# A minibinder against a Bdellovibrio STAS/SEC14 domain protein

Our target was a STAS/SEC14 domain-containing protein from Bdellovibrio.

Target sequence: MKDDNKLIRKKEFAMLKVTAEHPEFKYIEILVDGDISKDSVVPLLNLIQKRIDDWGEVSVLEEVRDIGKIELAAFWKDLRFGIKNLKKIPKAAIVTDIHWVKNVSNFFDPIVGTDIEVFTRKELDQARAWLAEKEPDEATINKTSGLRNP

Starting binder sequence: DEELDEAIAELAKRVREFAKDEETLDIGLTAFIIAAIAAHHGVSPKRIIDTFQEFFDEVRAAPPEEVDEAMDAFVAKMEELIEEEEEEEEEQ

Backbone model:
């Protein structure tokens, strides 16, 4: 039994990790809080690929609290591979109060095939609701209506 | 803060000008993320934009098999700039 309360006691040392999975809605929750290394990025990319294989697609909730040092030379090829895989990620909820992360995410949205929506950290539950559309009518999309019109 | 927003917008513009197909788009977006990280760590917008554009010019001039080498050099330069900013902050 993995204790839900214990999922985050290691996060003060692990700075990029999956904190929850929601198979019924085909999305995972990812936390970014500190330094980012190849040792954390590669397993995340592997899990994303595995869930694409298992579920046919995977959406993500990425909560960005803090971004520390990043080992760019060690993993830029993995980063590029991750960018190519954005085509297999239908929705990405970016939950952050960091302004430049919002700006970068908004730039990606019209360019990649992923429907990217940015939420403040106080709006975490709204981000979850957006990803967990179980019986969408017109997607009673009161929260983000009209923005994804193809 | 305003300066950072303007830098992100300028980088975005340069990605749009650079990306002519799926391959150059993937390269451009990768470089964009790297540049945004450098900006987050305090590298000045001018240095970032200049380095970013030099990278794009190099990739456009390079044969396809040399693109990874160009990216290695770009990443190494950005890491160098980040380290220089960290050293300057410690001395202030």
């Amino acid at each position: 039994m993995k204790d839900d309360n214990k999922l985050i006691r290691k996060k003060e040392f692990a700075m990029l990790k999956v904190t929850a999975e929601h198979p019924e809605f085909k999305y995972i929750e990812i936390l970014v809080d500190g330094d980012i290394s190849k040792d954390s990025v590669v397993p995340l990319l592997n899990l994303i690929q595995k869930r694409i294989d298992d579920w046919g697609e995977v959406s993500v909730l990425e909560e960005v609290r803090d971004i520390g040092k990043i080992e760019l030379a060690a993993f830029w090829k993995d980063l590029r591979f991750g960018i190519k895989n954005l085509k297999k990620i239908p929705k990405a909820a970016i939950v952050t109060d960091i302004h430049w992360v919002k700006n970068v995410s908004n730039f990606f949205d019209p360019i990649v095939g992923t429907d990217i929506e940015v939420f403040t950290r106080k709006e975490l539950d709204q981000a979850r609701a957006w990803l967990a559309e179980k019986e969408p009518d017109e997607a009673t999309i009161n929260k983000t209506s009209g923005l994804r019109n193809p | 803060d305003e300066e950072l927003d303007e830098a992100i917008a300028e980088l975005a513009k340069r990605v749009r000008e650079f990306a002519k197909d799926e391959e150059t788009l993937d390269i451009g977006l990768t470089a964009f993320i790297i540049a945004a990280i450098a900006a987050h760590h305090g590298v000045s917008p001018k240095r970032i934009i200049d380095t970013f554009q030099e990278f794009f010019d190099e990739v456009r001039a390079a044969p396809p098999e040399e693109v990874d080498e160009a990216m290695d050099a770009f990443v190494a330069k950005m890491e160098e700039l980040i380290e220089e900013e960290e050293e300057e902050e410690e001395e202030q």

Every structure and binding effect you will hear about was computed, not measured.

## Around the target's aromatic side chains

We began with two changes to the binder, histidine 40 to tyrosine and aspartate 72 to lysine. If both were made, the prediction said, binding would be comparable to that of the starting design, which remained our template.

The binder's His40 had hydrogen-bonded to the target's Trp100 and to the backbone of its Ile67. Tyrosine lay against both residues but made neither bond. Lys72 gave up the aspartate's hydrogen bond to the target's Trp76 and only grazed the ring, while the binder's Leu4 left the target's Trp100. So much was lost for so little effect that those bonds may not have been essential.

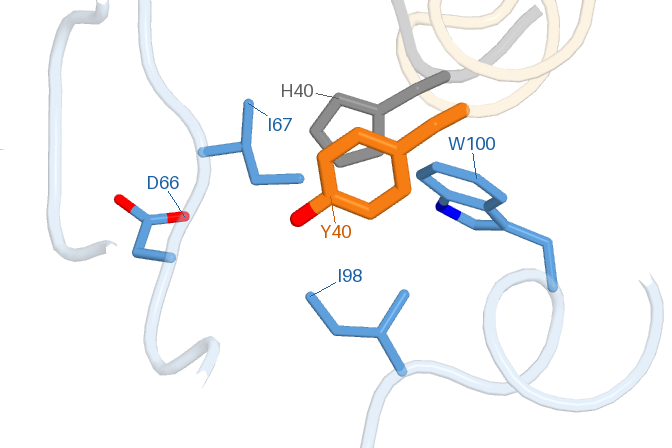
Histidine 40 to tyrosine beside the target's Ile67 and Trp100, with the old side chain in gray, the new one in orange and target residues in blue. These views use one predicted model apiece and draw its polar contacts as dashes; some don't hold up in repeat predictions, and the text doesn't count them.

The next step changed leucine 29 to tryptophan and phenylalanine 32 to valine, both on the binder's second helix. With these, the binder likely ranked below the template, and we kept neither.

Phe32 had rested on a hydrophobic patch of the target made of Val104, Phe107 and Phe108. The much shorter valine found no lasting contact. Trp29 kept the target's Phe108 but traded Ile83 for Ile111, and the binder's Ile33 slipped off the target's Leu79. Uncovering the patch may have been the problem, although the bulky tryptophan could have shared the blame.

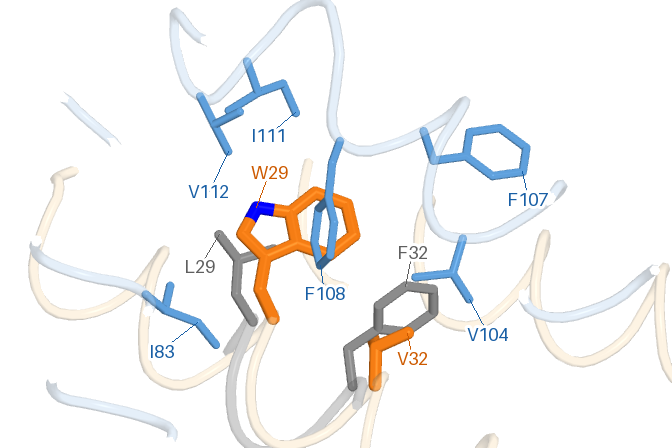
Leucine 29 to tryptophan and phenylalanine 32 to valine, with the target's Ile83, Val104, Phe107, Phe108 and Ile111.

Then came aspartate 26 to glutamine, methionine 71 to arginine and valine 75 to serine. The binder bearing them was predicted to engage the target far less tightly than the template did, so they were dropped.

No reliable bound arrangement emerged, and I can describe only the old contacts. Asp26 had touched the target's Lys84. On the binder's fourth helix, Met71 had lain against the target's Trp76, and Val75 against its Leu72, Ala73 and Trp76. Polar groups may have suited that greasy surface poorly, and the arginine also put a positive charge near the target's Arg80.

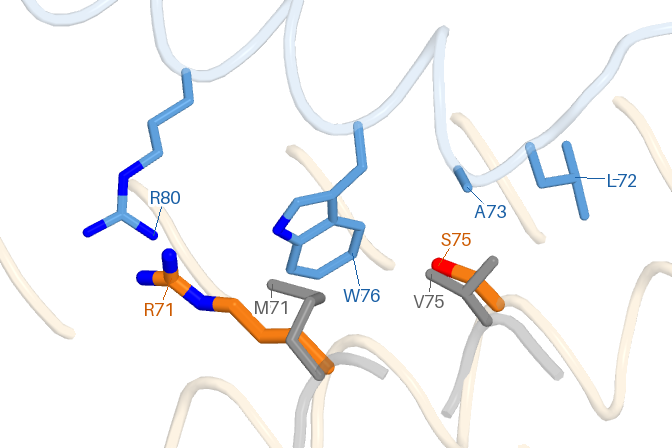
Valine 75 to serine and methionine 71 to arginine, with the target's Leu72, Ala73, Trp76 and Arg80.

## Along the binder's second helix

Now take glutamate 23 to aspartate with isoleucine 37 to leucine. Once this variant was considered, binding was expected to increase, and it became the new template.

Position 23 only brushed the target's Arg80, before and after. At position 37, isoleucine had touched the target's Ile70 and Leu72, whereas leucine reached Ile67, Ile70 and Trp100. The binder's Leu29 also picked up the target's Phe107. Leucine branches farther from the backbone and sits more comfortably in a helix, which made it the likelier contributor, though it was not tested alone.

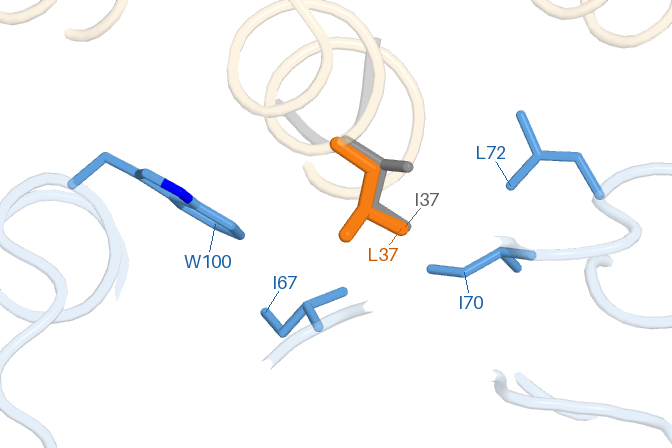
Isoleucine 37 to leucine among the target's Ile67, Ile70, Leu72 and Trp100.

The following step combined aspartate 26 to tyrosine, phenylalanine 32 to tyrosine and glutamate 79 to aspartate. The computed verdict was beneficial, and all three entered the template.

Tyr26 kept the contact with the target's Lys84 and extended to Ile83. Tyr32 covered the same Val104, Phe107 and Phe108 as phenylalanine had, so that patch evidently had room for a hydroxyl. Asp79 stayed on the target's Leu72, but in this model it lacked the glutamate's hydrogen bonds to the backbone of Leu72 and Ala73. Perhaps the extra packing at position 26 outweighed that loss.

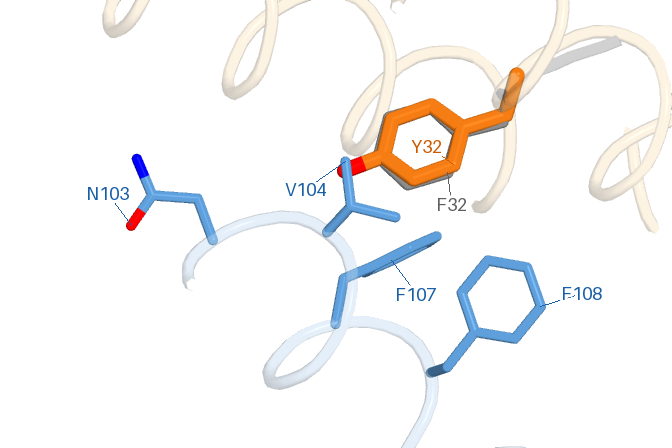
Phenylalanine 32 to tyrosine, with the target's Asn103, Val104, Phe107 and Phe108.

What about leucine 29 to methionine and histidine 41 to tyrosine? If those were made, predicted binding was poorer, so the template stood.

Met29 held on to the target's Ile83 and Phe108, left Phe107 and reached Ile111 and Val112. Tyr41 preserved the histidine's hydrogen bond to the backbone of the target's Gly68 and added one to the backbone of Ile70. Notice that the binder gained partners and still fared worse. The contacts did not really explain this, although losing Phe107 may have mattered.

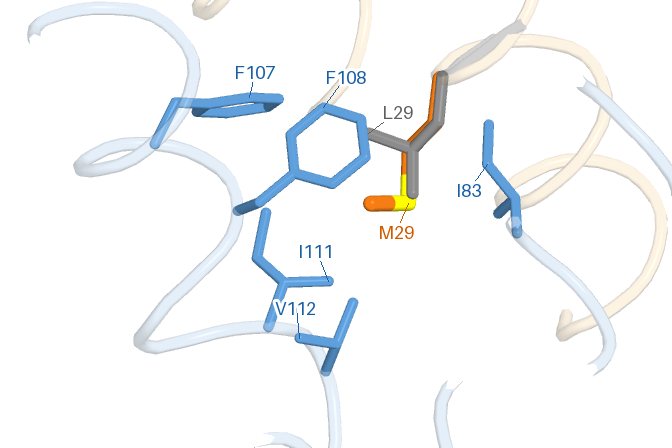
Leucine 29 to methionine, with the target's Ile83, Phe107, Phe108, Ile111 and Val112.

Next were threonine 30 to glutamine and alanine 36 to tyrosine. With this pair, the binder was predicted to rank far below the template, and both were discarded.

Gln30 kept the target's Arg80 but exchanged Leu79 for Ile83. Ala36 had sat against the target's Trp100, and tyrosine spread from there to Val104 and Asn103, hydrogen-bonding to the asparagine. Meanwhile, the binder's Leu4 lost Trp100, its Asp5 lost the bond to Asn103, and its Leu29 lost Ile83. My reading is that a large ring in an alanine-sized space may have displaced the binder's first helix.

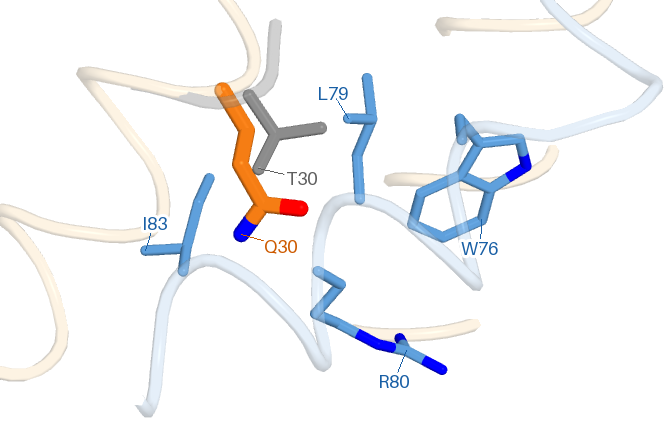
Threonine 30 to glutamine, with the target's Trp76, Leu79, Arg80 and Ile83.

## The fourth helix and the neighbouring contacts

Another step made three changes, aspartate 68 to valine, aspartate 72 to asparagine and aspartate 79 to methionine. The binder carrying them was modelled as engaging the target far less tightly than the template did, and none was retained.

This complex could not be modelled with confidence. In the template, Asp68 had formed a salt bridge with the target's Arg80, Asp72 had hydrogen-bonded to its Trp76, and Asp79 had touched its Leu72. Position 72 had already accepted lysine in our first step, so suspicion fell more on the lost salt bridge, the methionine, or the removal of so much negative charge at once.

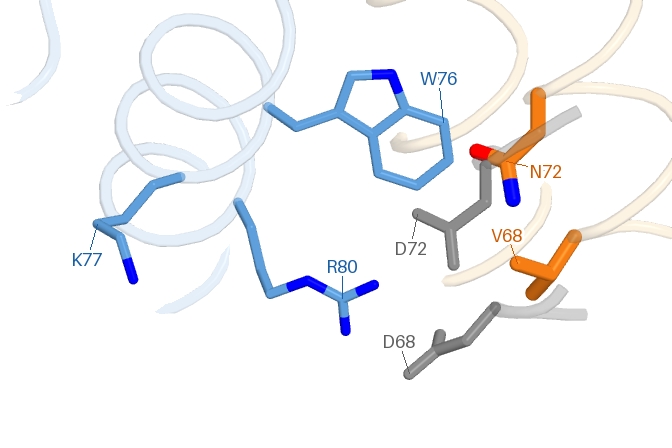
Aspartate 68 to valine and aspartate 72 to asparagine, with the target's Trp76, Lys77 and Arg80.

We then had leucine 37 to isoleucine with isoleucine 82 to arginine. For this variant, binding was expected to decrease, and the template was unchanged.

Back at position 37, isoleucine kept the target's Ile70 but lost Trp100. Position 82 was marginal either way, with isoleucine skimming the target's Leu72 and arginine its Lys69. The result agreed with the earlier hint that leucine fitted position 37 better, although placing arginine near a lysine might also have cost something.

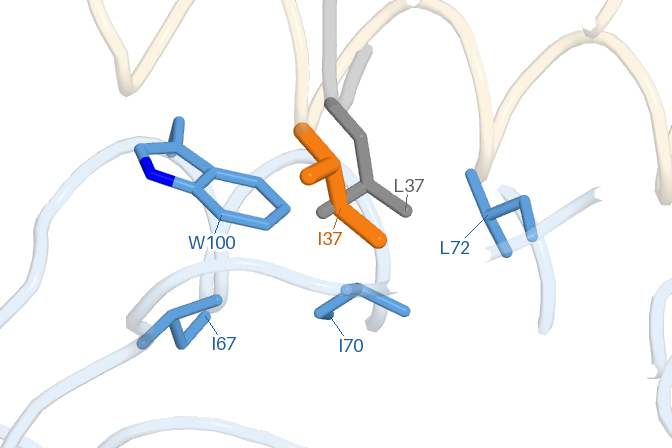
Leucine 37 to isoleucine, with the target's Ile67, Ile70, Leu72 and Trp100.

After that came leucine 4 to tryptophan and leucine 29 to threonine. The predicted verdict was strongly detrimental, so both leucines stayed.

Trp4 failed to maintain the leucine's contact with the target's Trp100. Thr29 still touched the target's Ile83 and Phe108, but not Phe107. Nearby, the binder's Tyr26 lost Ile83, and its Thr30 and Ile33 both lost Leu79. New contacts elsewhere, such as the binder's Asp5 on the target's His99, evidently did not compensate. A small polar residue may have loosened this hydrophobic centre.

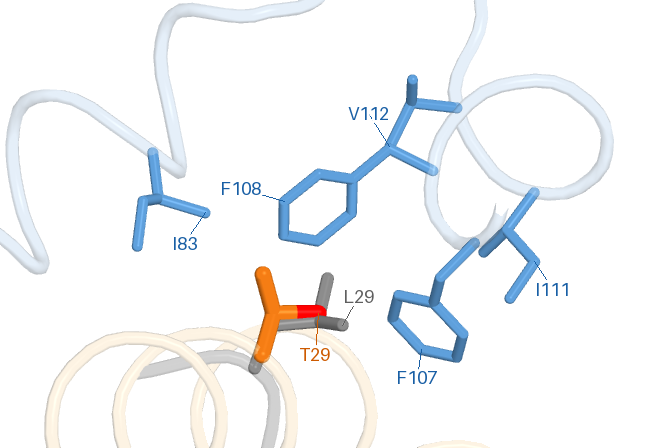
Leucine 29 to threonine, with the target's Ile83, Phe107, Phe108, Ile111 and Val112.

Consider now tyrosine 26 to glutamate and valine 75 to alanine. If these were made, binding was predicted to be better, and this design took over as the template.

Glu26 gave up the target's Ile83, kept Lys84 and formed a salt bridge with Arg80, which the original, shorter aspartate had not made. Ala75 retained valine's partners, the target's Leu72, Ala73 and Trp76. The binder's Asp79 gained the target's Glu71, while its Leu37 lost Ile70. Both charge pairing and a snugger fit of helix-friendly alanine were plausible reasons, and this step could not separate them.

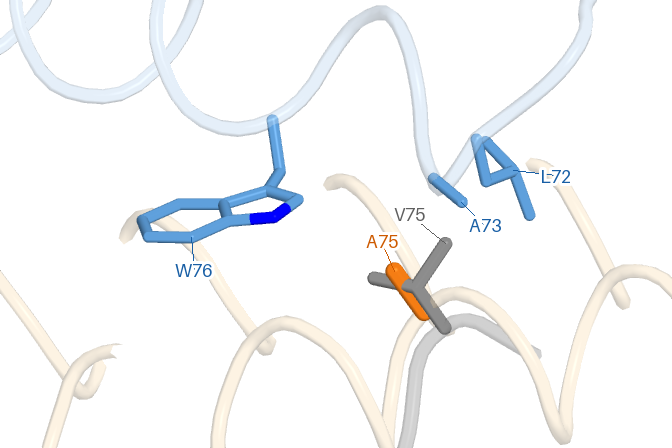
Valine 75 to alanine against the target's Leu72, Ala73 and Trp76.

## The first helix and the target's Leu72

Our next step changed leucine 4 to isoleucine, isoleucine 8 to valine and alanine 73 to glutamate. With them, the binder likely ranked alongside the template, which we kept.

Ile4 sat on the target's Trp100 as leucine had. Val8 only skimmed the Trp100 and Val104 that isoleucine had pressed against. The binder's position 73 had no stable contact in either form. Apparently this end of the first helix could tolerate lighter packing.

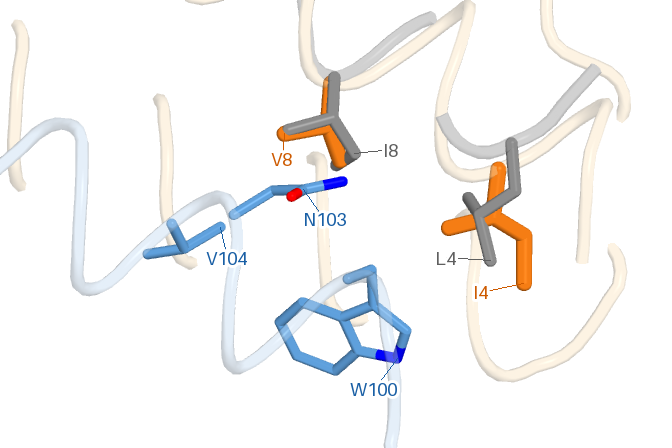
Isoleucine 8 to valine and leucine 4 to isoleucine, with the target's Trp100, Asn103 and Val104.

Leucine 4 to isoleucine then returned, paired with isoleucine 34 to leucine. The binder bearing these was predicted to engage the target about as tightly as the template did, so neither was adopted.

Ile4 again met the target's Trp100. Leu34 kept the target's Leu72 and Trp76 and added Leu79. The extra contact brought no clear benefit, suggesting that either isomer served at this position.

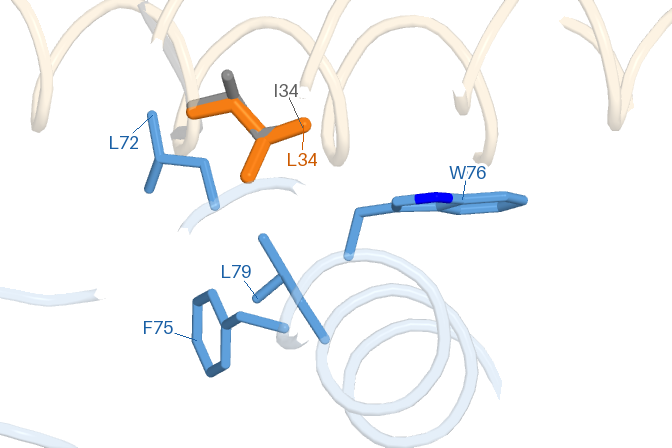
Isoleucine 34 to leucine, with the target's Leu72, Phe75, Trp76 and Leu79.

Then we had leucine 4 to lysine and aspartate 5 to glutamate. Here binding was expected to stay level, and the template remained.

Lys4 made only a glancing contact with the target's Trp100. Glu5 lost the aspartate's hydrogen bond to the target's Asn103 and merely brushed that residue and His99. Both interactions faded without a clear penalty, so the binder's tip probably contributed little.

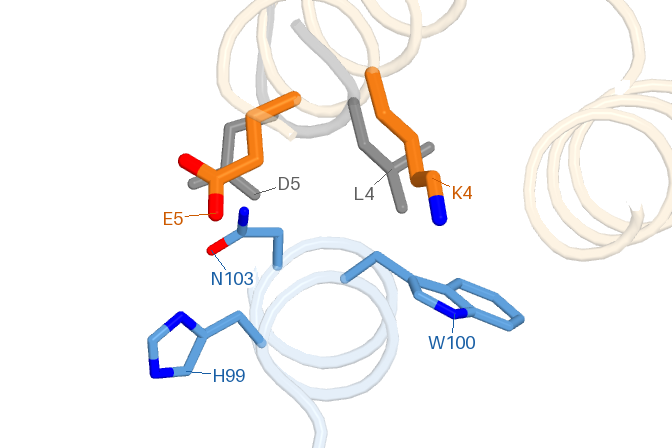
Aspartate 5 to glutamate and leucine 4 to lysine, with the target's His99, Trp100 and Asn103.

Now take leucine 37 to alanine with methionine 71 to aspartate. The computed verdict was detrimental, and we kept the template.

Leu37 had packed between the target's Leu72 and Trp100, whereas alanine hardly reached Ile70 and Leu72. Asp71 stayed on the target's Trp76 and formed a salt bridge with Arg80, but the binder's Glu26 and Asp68 both lost theirs. The new acid seemed to compete for the arginine, while alanine probably left a hydrophobic gap.

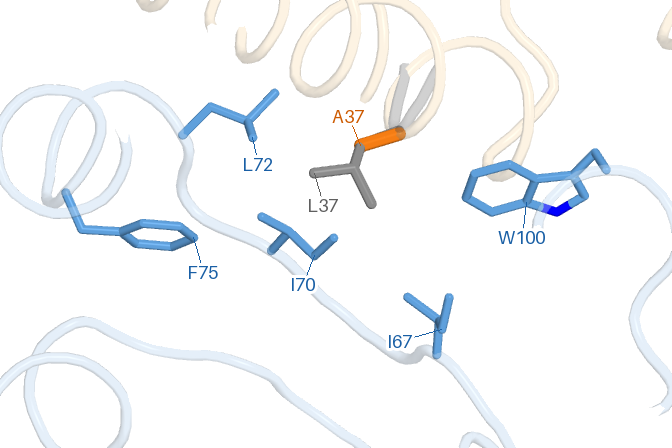
Leucine 37 to alanine, with the target's Ile67, Ile70, Leu72, Phe75 and Trp100.

## The interface as a whole

The best design came from the eleventh step. Relative to the start, it carried Asp23, Glu26, Tyr32, Leu37, Ala75 and Asp79. It was predicted to bind far better, with a confidently modelled interface.

Final binder sequence: DEELDEAIAELAKRVREFAKDEDTLEIGLTAYIIAALAAHHGVSPKRIIDTFQEFFDEVRAAPPEEVDEAMDAFAAKMDELIEEEEEEEEEQ

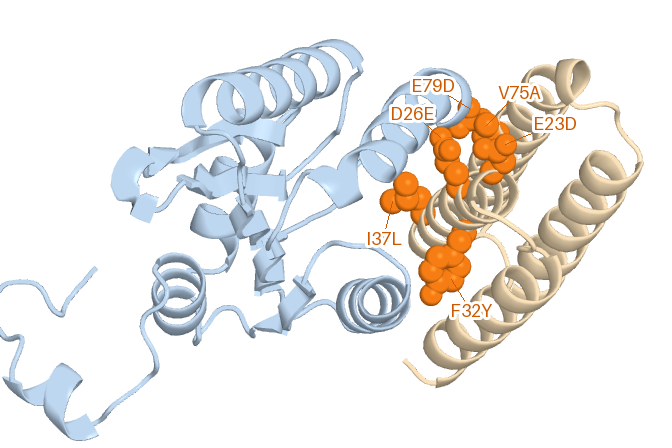
The final complex, with the target in pale blue, the binder in pale orange and the side chains that differ from the start as orange spheres.

So what did this target want? Because changes always came in groups, each preference is an inference. The predictions favored a well-fitted hydrophobic core on the binder's second helix. That meant leucine at 29 against the target's Ile83, Phe107 and Phe108, an aromatic ring at 32 over its Val104, Phe107 and Phe108, and leucine at 37 beside its Trp100. They also favored keeping the small Thr30 and Ala36.

Around that core, the predictions favored acids at binder positions 26 and 68 to pair with the target's Arg80. Against the target's Trp76, they favored methionine at 71 and a small nonpolar residue at 75. The best design also kept an acid at 79, where Asp79 was now modelled hydrogen-bonding to the backbone of the target's Leu72 and Ala73. Binder positions 4, 5, 8 and 34 were more forgiving.

The predictions argued against shrinking positions 32 or 37, crowding position 36, replacing Leu29, putting a charge at 71, or stripping the fourth helix of its acids. Throughout, they favored a good fit over simply adding contacts.